Mutations in a minibinder against a Pseudomonas universal stress protein

The target is a universal stress protein from Pseudomonas: MPYEHILVAIDLTDECDPVIRRASLLAKASGTKLSIVHIVEPMAMAFGGDVPMDLSQLQQQQFDQAKEKLKQVQDKYKDLDVKWGESHLVYGQPRQEIHQLAKNQACDLIVVGSHGRHGLALLLGSTANDVLHGAPCDVLAVSLKKADARKPE

The starting design is a 69-residue minibinder: DIEIIKINKNKDKDYLVRTSDGSIFVKLVIPGVDTIFFPFGTDRTILVDNLEITAIFDGDNIYIKIKQL

Co-folded model of the target and the binder:
């Protein structure tokens, strides 16, 4: 059976490009719905002195910046010939939020980037390996190291 | 062309990943840098690019048929 709904978990860096494009190829081939998610992780308190500032204000600024970057990503890929679902910006721990969203949206494939060469040694902050643990559906790991390899012209 | 791969759950560890909760996934490396993981134990057919991948589970054995469309 072809996939019906793919959830792509991305970072808001240039590394999202090979992940989004790989997922779009799958979605185009079968008319599959494609949704994107970015997880904003709780800000770690990294300070060694007084804390005079409002931490919730810093977290809101982080979330607002992520929202702008996600809109830029949406605009960059809007013309791809795929069936777009919603783009999601979610606050929380990546593994938990990705699994919950995939369940809630009835996604049958999760697509993530990976820095490992052969899948077992995933180096993307262990997020790709974490996503597999308890995954409610199939997982596709897109190798980012080969996407960074440039061909001579 | 059609390729058939026989995998034994207990002998062919390169094609399997066991997660810490005890789940087992079949691991297939697709040419061009992707790795797909799907649960062990349920017969299925998936489409990846121009490949039709059929997995048949028979006890401890997995039969993977890969057909280029």
């Amino acid at each position: 059976m072809p996939y019906e709904h793919i959830l792509v978990a991305i970072d808001l860096t240039d590394e999202c490009d090979p992940v989004i494009r790989r997922a779009s190829l799958l979605a185009k081939a079968s008319g599959t719905k494609l949704s994107i998610v970015h997880i904003v992780e709780p800000m770690a308190m990294a300070f060694g002195g007084d804390v005079p500032m409002d931490l919730s204000q810093l977290q809101q600024q982080q979330f607002d910046q992520a929202k702008e970057k996600l809109k830029q990503v949406q605009d960059k890929y809007k013309d791809l010939d795929v069936k777009w679902g919603e783009s999601h910006l979610v606050y929380g721990q990546p593994r938990q939020e990705i699994h919950q969203l995939a369940k809630n949206q009835a996604c049958d494939l999760i697509v993530v980037g990976s820095h490992g060469r052969h899948g077992l040694a995933l180096l993307l902050g262990s997020t790709a390996n974490d996503v597999l643990h308890g995954a409610p559906c199939d997982v596709l790991a897109v190798s980012l190291k080969k996407a960074d390899a440039r061909k001579p012209e | 062309d059609i390729e058939i791969i026989k995998i034994n759950k207990n002998k062919d560890k390169d094609y399997l990943v066991r997660t810490s909760d005890g789940s087992i996934f079949v691991k297939l490396v697709i040419p061009g840098v992707d790795t797909i993981f799907f649960p062990f134990g349920t017969d299925r057919t998936i489409l990846v690019d121009n490949l039709e991948i059929t997995a048949i589970f028979d006890g401890d054995n997995i039969y993977i048929k890969i057909k280029q469309l």

All structures and binding effects here are computed rather than measured, and may be mistaken.

Trial 1 is D34G, and the short version is likely no change in binding. In the binder's fourth strand, D34 forms a salt bridge with target R22 and rests against target L140. Glycine gives up both and only grazes target L140 through S143. Binder V33 now leans on target R22, which may offset the loss. The starting design remains the best design so far.

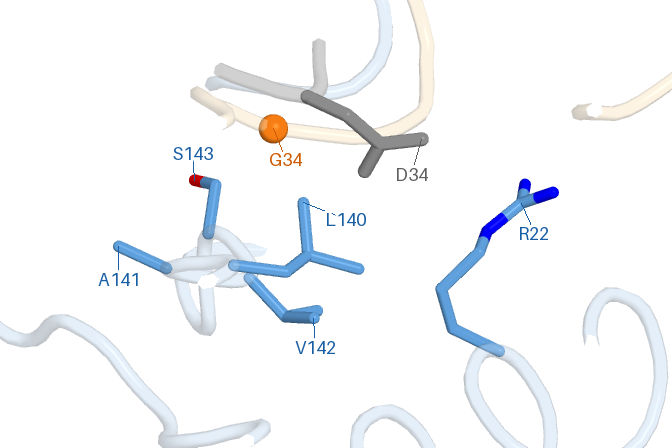
D34G near target R22 and L140 through S143, with the old side chain in gray, the new residue in orange and the target's residues in blue. The close-ups each come from a single predicted structure, whose polar contacts are dashed; the discussion ignores those that don't recur across predictions.

Trial 2 introduces S20N and T45L, which produce a predicted loss in binding. Loop residue N20 gains packing and a backbone hydrogen bond with target H133, which serine only brushes. In the fifth strand, L45 loses the backbone hydrogen bond that threonine makes with target M1. That loss may outweigh the new loop contact, though the two effects are not separated. Neither mutation is kept.

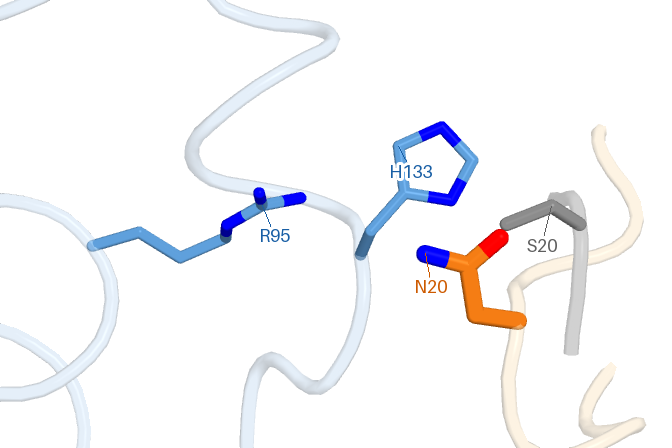
S20N with target R95 and H133.

Trial 3, mutant F38N, is classified by prediction as strongly affinity-reducing. Binder F38, in the fourth strand, has only a glancing contact with target D138, yet the variant cannot be placed reliably on the target. So small a contact does not explain this. The aromatic ring may support the binder's own fold in a way that a small polar side chain cannot. F38 stays.

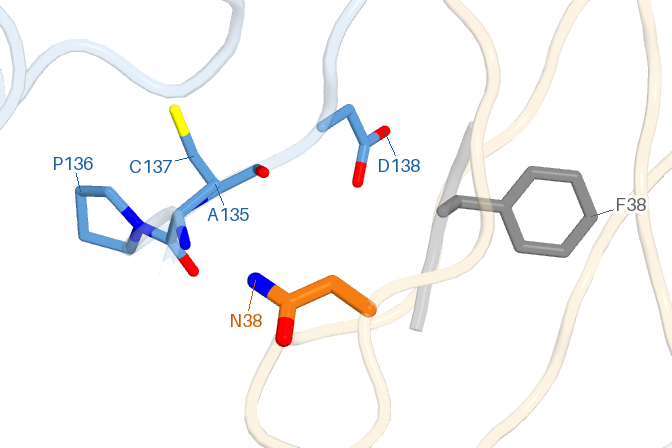
F38N, laid onto the earlier design's pose, beside target A135 through D138.

The short version for trial 4, D21L with I36V: likely much worse binding. Beforehand, binder loop residue D21 skims target H133 and G134, and binder I36 lies against target L140. Afterward, no dependable bound arrangement emerges. Valine may cover that leucine less well, or the loop may need its polar aspartate. Both mutations are dropped.

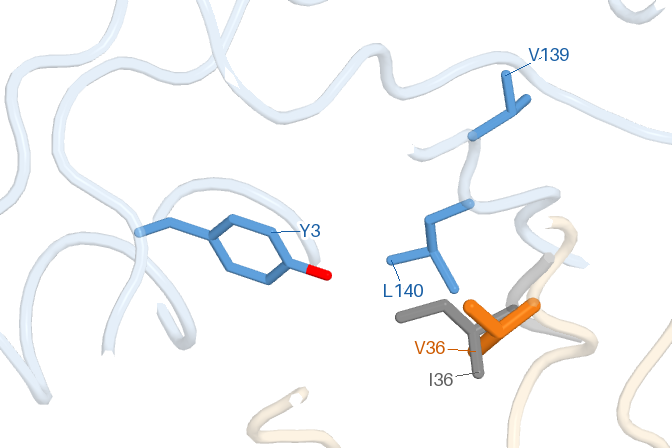
I36V with target Y3, V139 and L140.

In trial 5, F38G and L47I together produce a large predicted loss in binding. The binding mode becomes uncertain, so the contacts of binder F38 with target D138 and binder L47 with target P2 cannot be followed. Losing F38 again goes with a poor result, and glycine is generally unfavorable in strands, but L47I may contribute too. The pair is discarded.

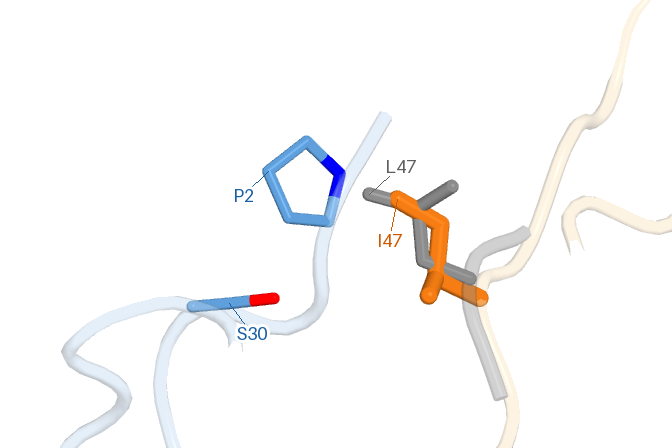
L47I, laid onto the earlier design's pose, with target P2 and S30.

Trial 6 combines S20A and R44G; its predicted class is strongly affinity-reducing. Binder S20 is only marginally in touch with target H133, whereas binder R44, in the fifth strand, forms a salt bridge with target D138. The variant has no trustworthy docked structure. Removing a charge pair while loosening a strand is a plausible cause, although R44G is not tested alone. Neither is carried forward.

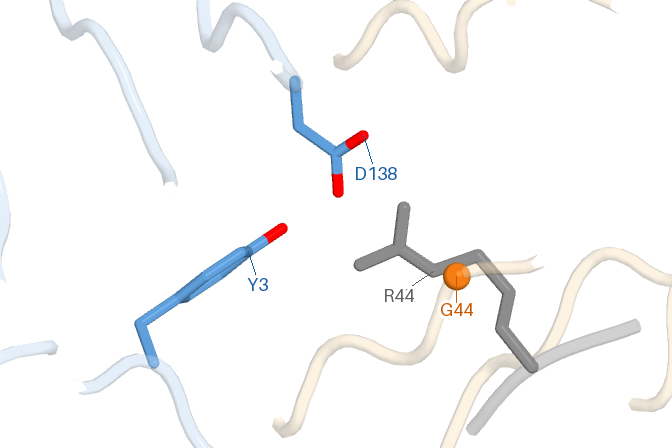
R44G with target Y3 and D138.

Trial 7 pairs V17P with T19E: in short, likely much worse binding. Both sit in the binder's second strand, where V17 grazes target L132 and T19 presses against target L132 and H133. The mutant finds no convincing position on the target. Proline interrupts a strand's hydrogen bonding and glutamate brings charge next to a leucine, so either could be responsible. Both are set aside.

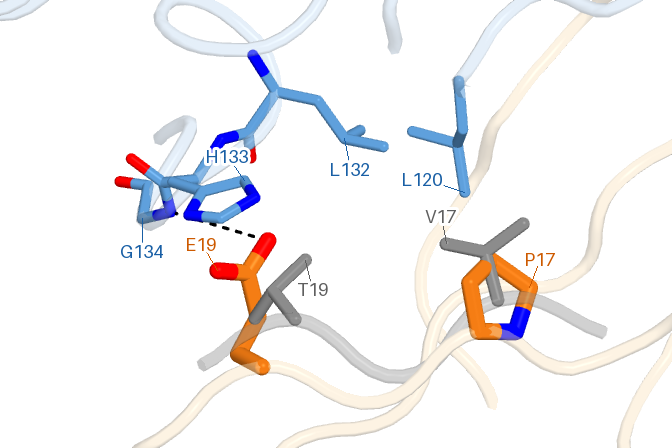
T19E and V17P with target L120, L132, H133 and G134.

Introduced into the best design so far in trial 8, V17A and D49E produce a computed loss in binding. Binder A17 brushes target L132 much as valine does. Loop residue E49 keeps the salt bridge to target R22 and adds packing against it. Binder D34 shifts from target L140 toward target V142 and S143. These contacts give no clear reason for the loss, and the mutations are not kept.

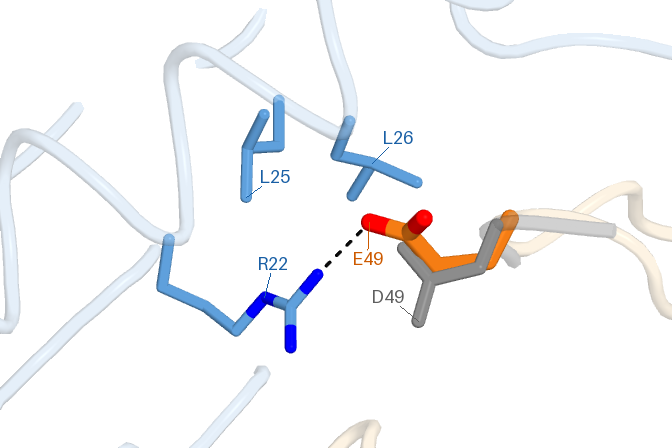
D49E with target R22, L25 and L26.

Trial 9, mutant F25R, is predicted to be affinity-reducing. In the binder's third strand, F25 lies against target L132. Arginine instead hydrogen-bonds to the backbone of target A135 and C137. Elsewhere the binder picks up contacts with target H118, L122 and L124, while its V48 leaves target L26. The additions apparently do not repay the hydrophobic packing given up, and F25 stays.

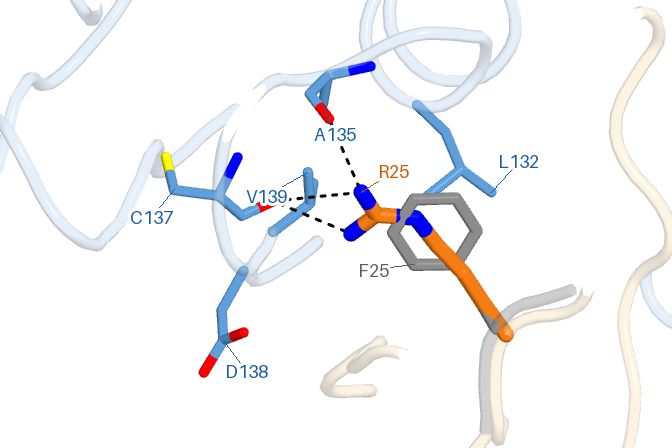
F25R with target L132, A135 and C137 through V139.

The short version for trial 10, F25I with I46Q: likely no change in binding. Binder I25 still covers target L132, suggesting that a sizeable aliphatic side chain can stand in for the ring. Binder Q46 stays against target Y3, and both it and binder L47 gain hydrogen bonds to the backbone of target M1. However, binder V33 and V48 lose their respective contacts with target S143 and L26. Gains and losses may cancel, and the pair is not adopted.

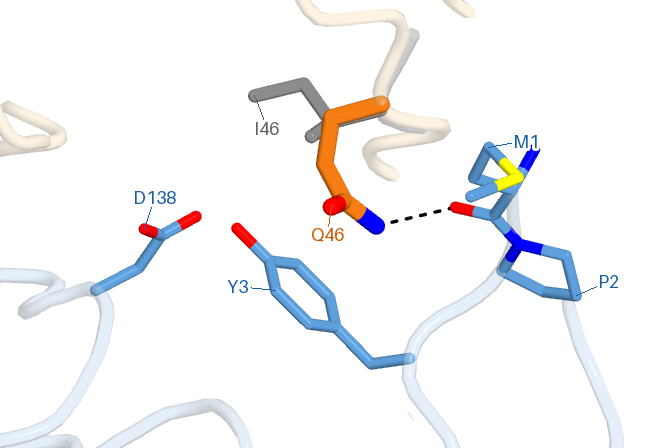
I46Q with target M1, P2, Y3 and D138.

Trial 11 introduces V48A, which produces a large predicted loss in binding. In the binder's fifth strand, V48 meets L26 on a target helix, while alanine scarcely reaches it or target R22. Backbone hydrogen bonds also disappear between binder V33 and target S143 and between binder T45 and target M1. This hydrophobic contact may therefore help seat both strands. V48 is retained.

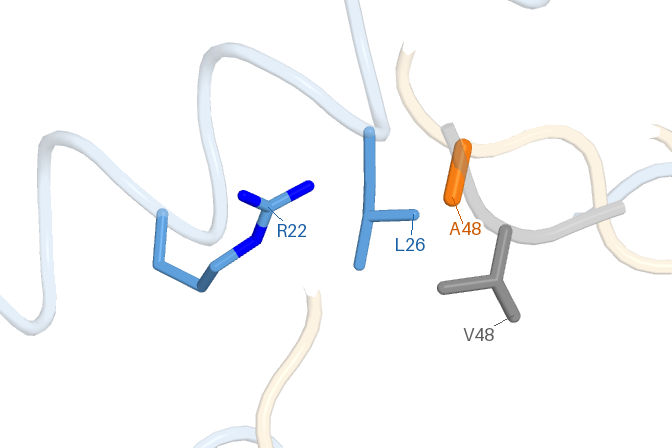
V48A with target R22 and L26.

Trial 12 is mutant F25A, and its computed classification is strongly affinity-reducing. Without the ring that covers target L132, the binder has no reliable placement. Alanine fares worse than arginine here, and the isoleucine-containing variant holds level, so binder position 25 seems to need bulk, preferably hydrophobic. The mutation is rejected.

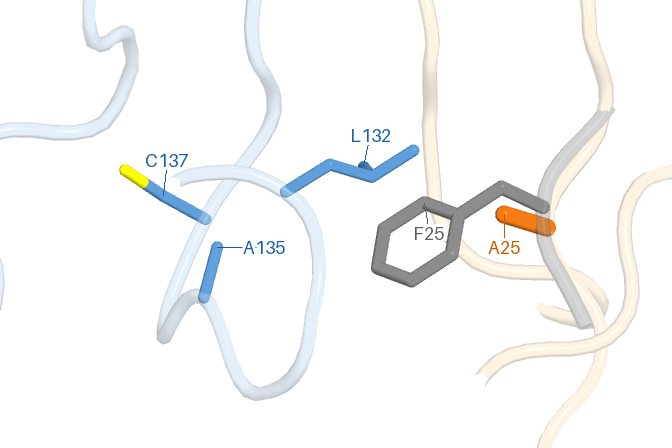
F25A with target L132, A135 and C137.

For trial 13, I36W with L47S, the short version is likely worse binding. Binder W36 keeps the packing against target L140 and adds a hydrogen bond to target Y3. Binder S47 loses the leucine's contact with target P2 and only skims target L26. The backbone pairings of binder V33 with target S143 and binder T45 with target M1 also go, as binder D34 shifts toward target A141 through S143. The larger ring or the smaller serine could be unsettling the strands, and neither is kept.

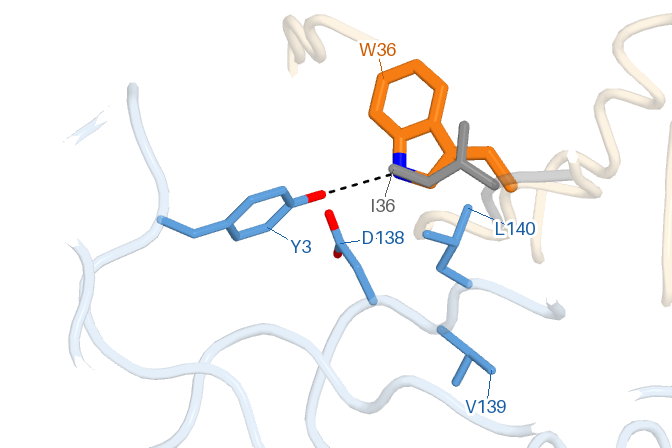
I36W with target Y3 and D138 through L140.

Introduced into the best design so far in trial 14, T35I produces a predicted gain in binding. This fourth-strand position pairs its backbone with target A141 both before and after. Nearby, binder D34 takes over from V33 in hydrogen bonding to target S143 and stops packing against target R22 and L140. The contacts do not readily explain the gain. Isoleucine keeps the branched shape that suits a strand and may better match the nonpolar surroundings near target L122 and L124. T35I is carried forward.

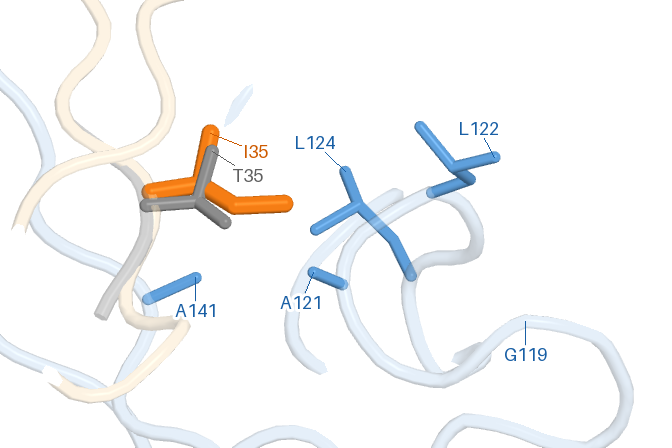
T35I with target G119, A121, L122, L124 and A141.

Trial 15 adds L47A and D49P to the T35I design, and the prediction classes the pair as affinity-reducing. Binder A47 no longer reaches target P2 and only grazes target L26. Binder P49 rests against target L25 but cannot form the aspartate's salt bridge with target R22. Either loss could matter, even though binder D34 resumes packing against that arginine. Both mutations are dropped.

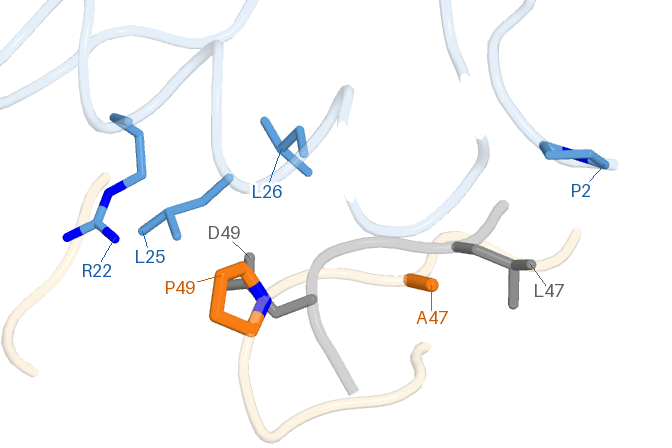
D49P and L47A with target P2, R22, L25 and L26.

The short version for trial 16, Y15R with P39K: likely better binding. Binder loop position 15 makes no lasting target contact in either form. In the fourth strand, P39 hardly meets target D138, whereas K39 bonds to it through its backbone, lies along target P136 and C137, and hydrogen-bonds to the backbone of target A135. Lysine supplies the backbone NH that proline lacks, which plausibly extends the strand pairing, although a contribution from Y15R cannot be excluded. Binder V33 also regains its pairing with target S143. Binder R44 trades its salt bridge with target D138 for a hydrogen bond to target P2, which binder L47 leaves. Both mutations join T35I in the best design so far.

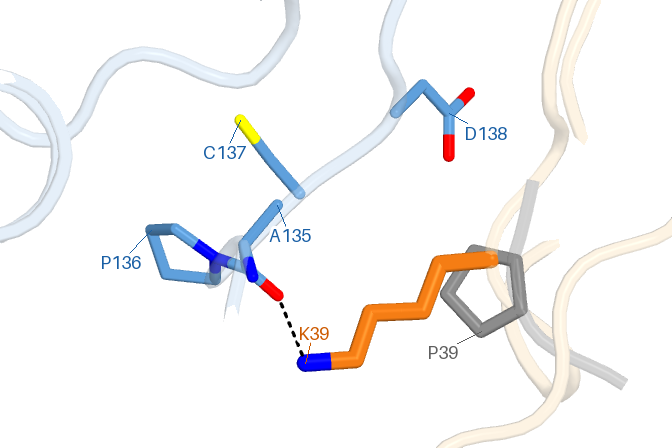
P39K with target A135, P136, C137 and D138.

In trial 17, D34G and I46L together produce a modelled gain in binding. Glycine again gives up the salt bridge with target R22 and the packing against target L140, while binder V33 settles onto that arginine. Binder L46 contacts target Y3 and L26 just as isoleucine does, and binder V48 gains packing against target L26. A better hydrophobic fit along the target helix is a reasonable inference. D34G alone is neutral in trial 1, but the background has since changed, so the credit stays with the pair. Both are carried forward.

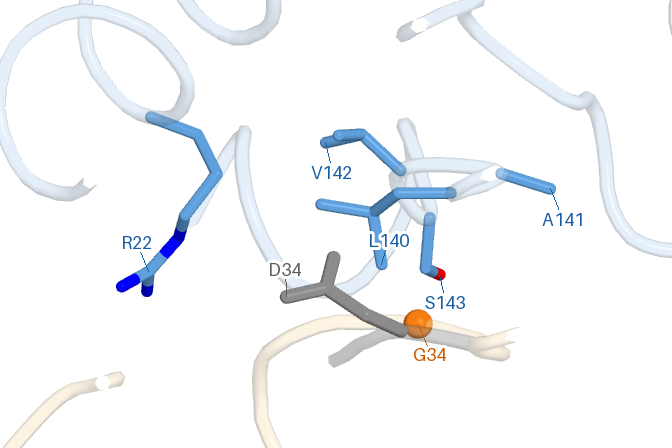
D34G with target R22 and L140 through S143.

Trial 18 combines F38V and R44K; its predicted class is affinity-reducing. Binder V38 sits more firmly against target D138 than phenylalanine does. Binder K44 still touches target Y3, but it loses the arginine's hydrogen bond to the backbone of target P2, and its salt bridge moves from target D108 to D138. Binder K39 also slips off target P136. Arginine's broader hydrogen-bonding group, the ring at position 38, or both may be missed. Neither mutation is kept.

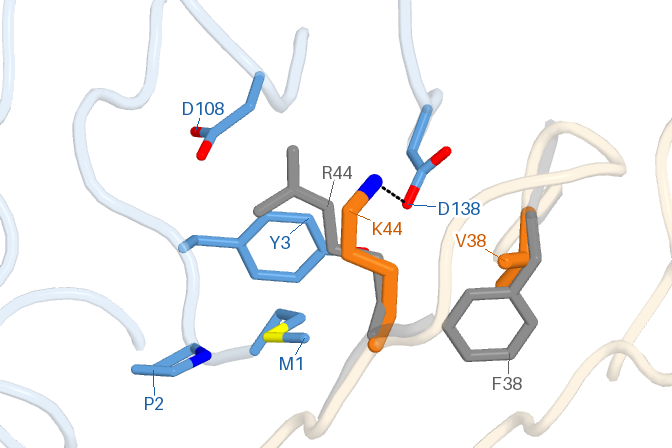
R44K and F38V with target M1, P2, Y3, D108 and D138.

The best design overall carries Y15R, D34G, T35I, P39K and I46L. Its interface is modelled with confidence, and it is predicted to bind far better than the start.

Its sequence is: DIEIIKINKNKDKDRLVRTSDGSIFVKLVIPGVGIIFFKFGTDRTLLVDNLEITAIFDGDNIYIKIKQL

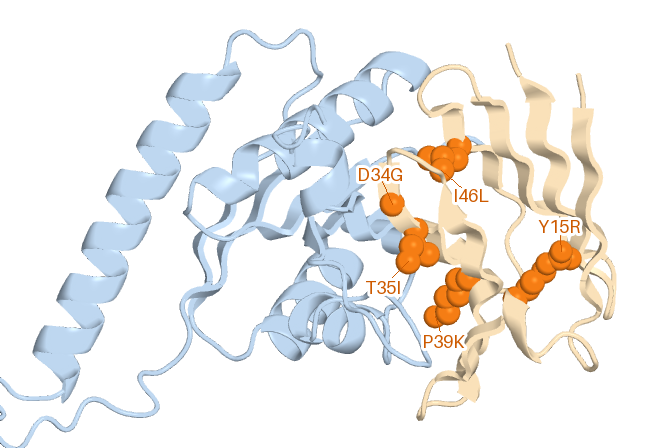
The whole final complex, with the target in pale blue, the binder in pale orange and the side chains that differ from the start as orange spheres.

The predictions favor a binder whose fourth strand pairs with the target strand running from D138 to S143. Binder V33, I35, F37 and K39 make backbone hydrogen bonds to target S143, A141, V139 and D138, respectively. Isoleucine is preferred to threonine at binder position 35, and lysine to proline at 39, the latter tested only alongside Y15R.

Around that pairing, the predictions favor hydrophobic cover for the target's leucines. Binder V17, T19, F25 and F37 gather on target L132, with position 25 needing a bulky nonpolar side chain. Binder I36 covers target L140, binder L46 spans target Y3 and L26, and binder V48 also meets target L26. At the edges, the favored design pairs binder R44 with target D108 and binder D49 with target R22, and holds target M1 through the backbones of binder D43 and T45. The charge at binder position 34 appears dispensable.

The clearest things to avoid in the binder are alanine at 25 or 48, arginine at 25, and asparagine at 38, where every variant lacking the phenylalanine is predicted to bind worse despite its slight contact with the target. Paired mutations also caution against proline at 17 or 49, glutamate at 19, glycine at 44 and small side chains at 47. In these predictions, extra hydrogen bonds bring no gain in variants that give up the packing against target L132 or L26.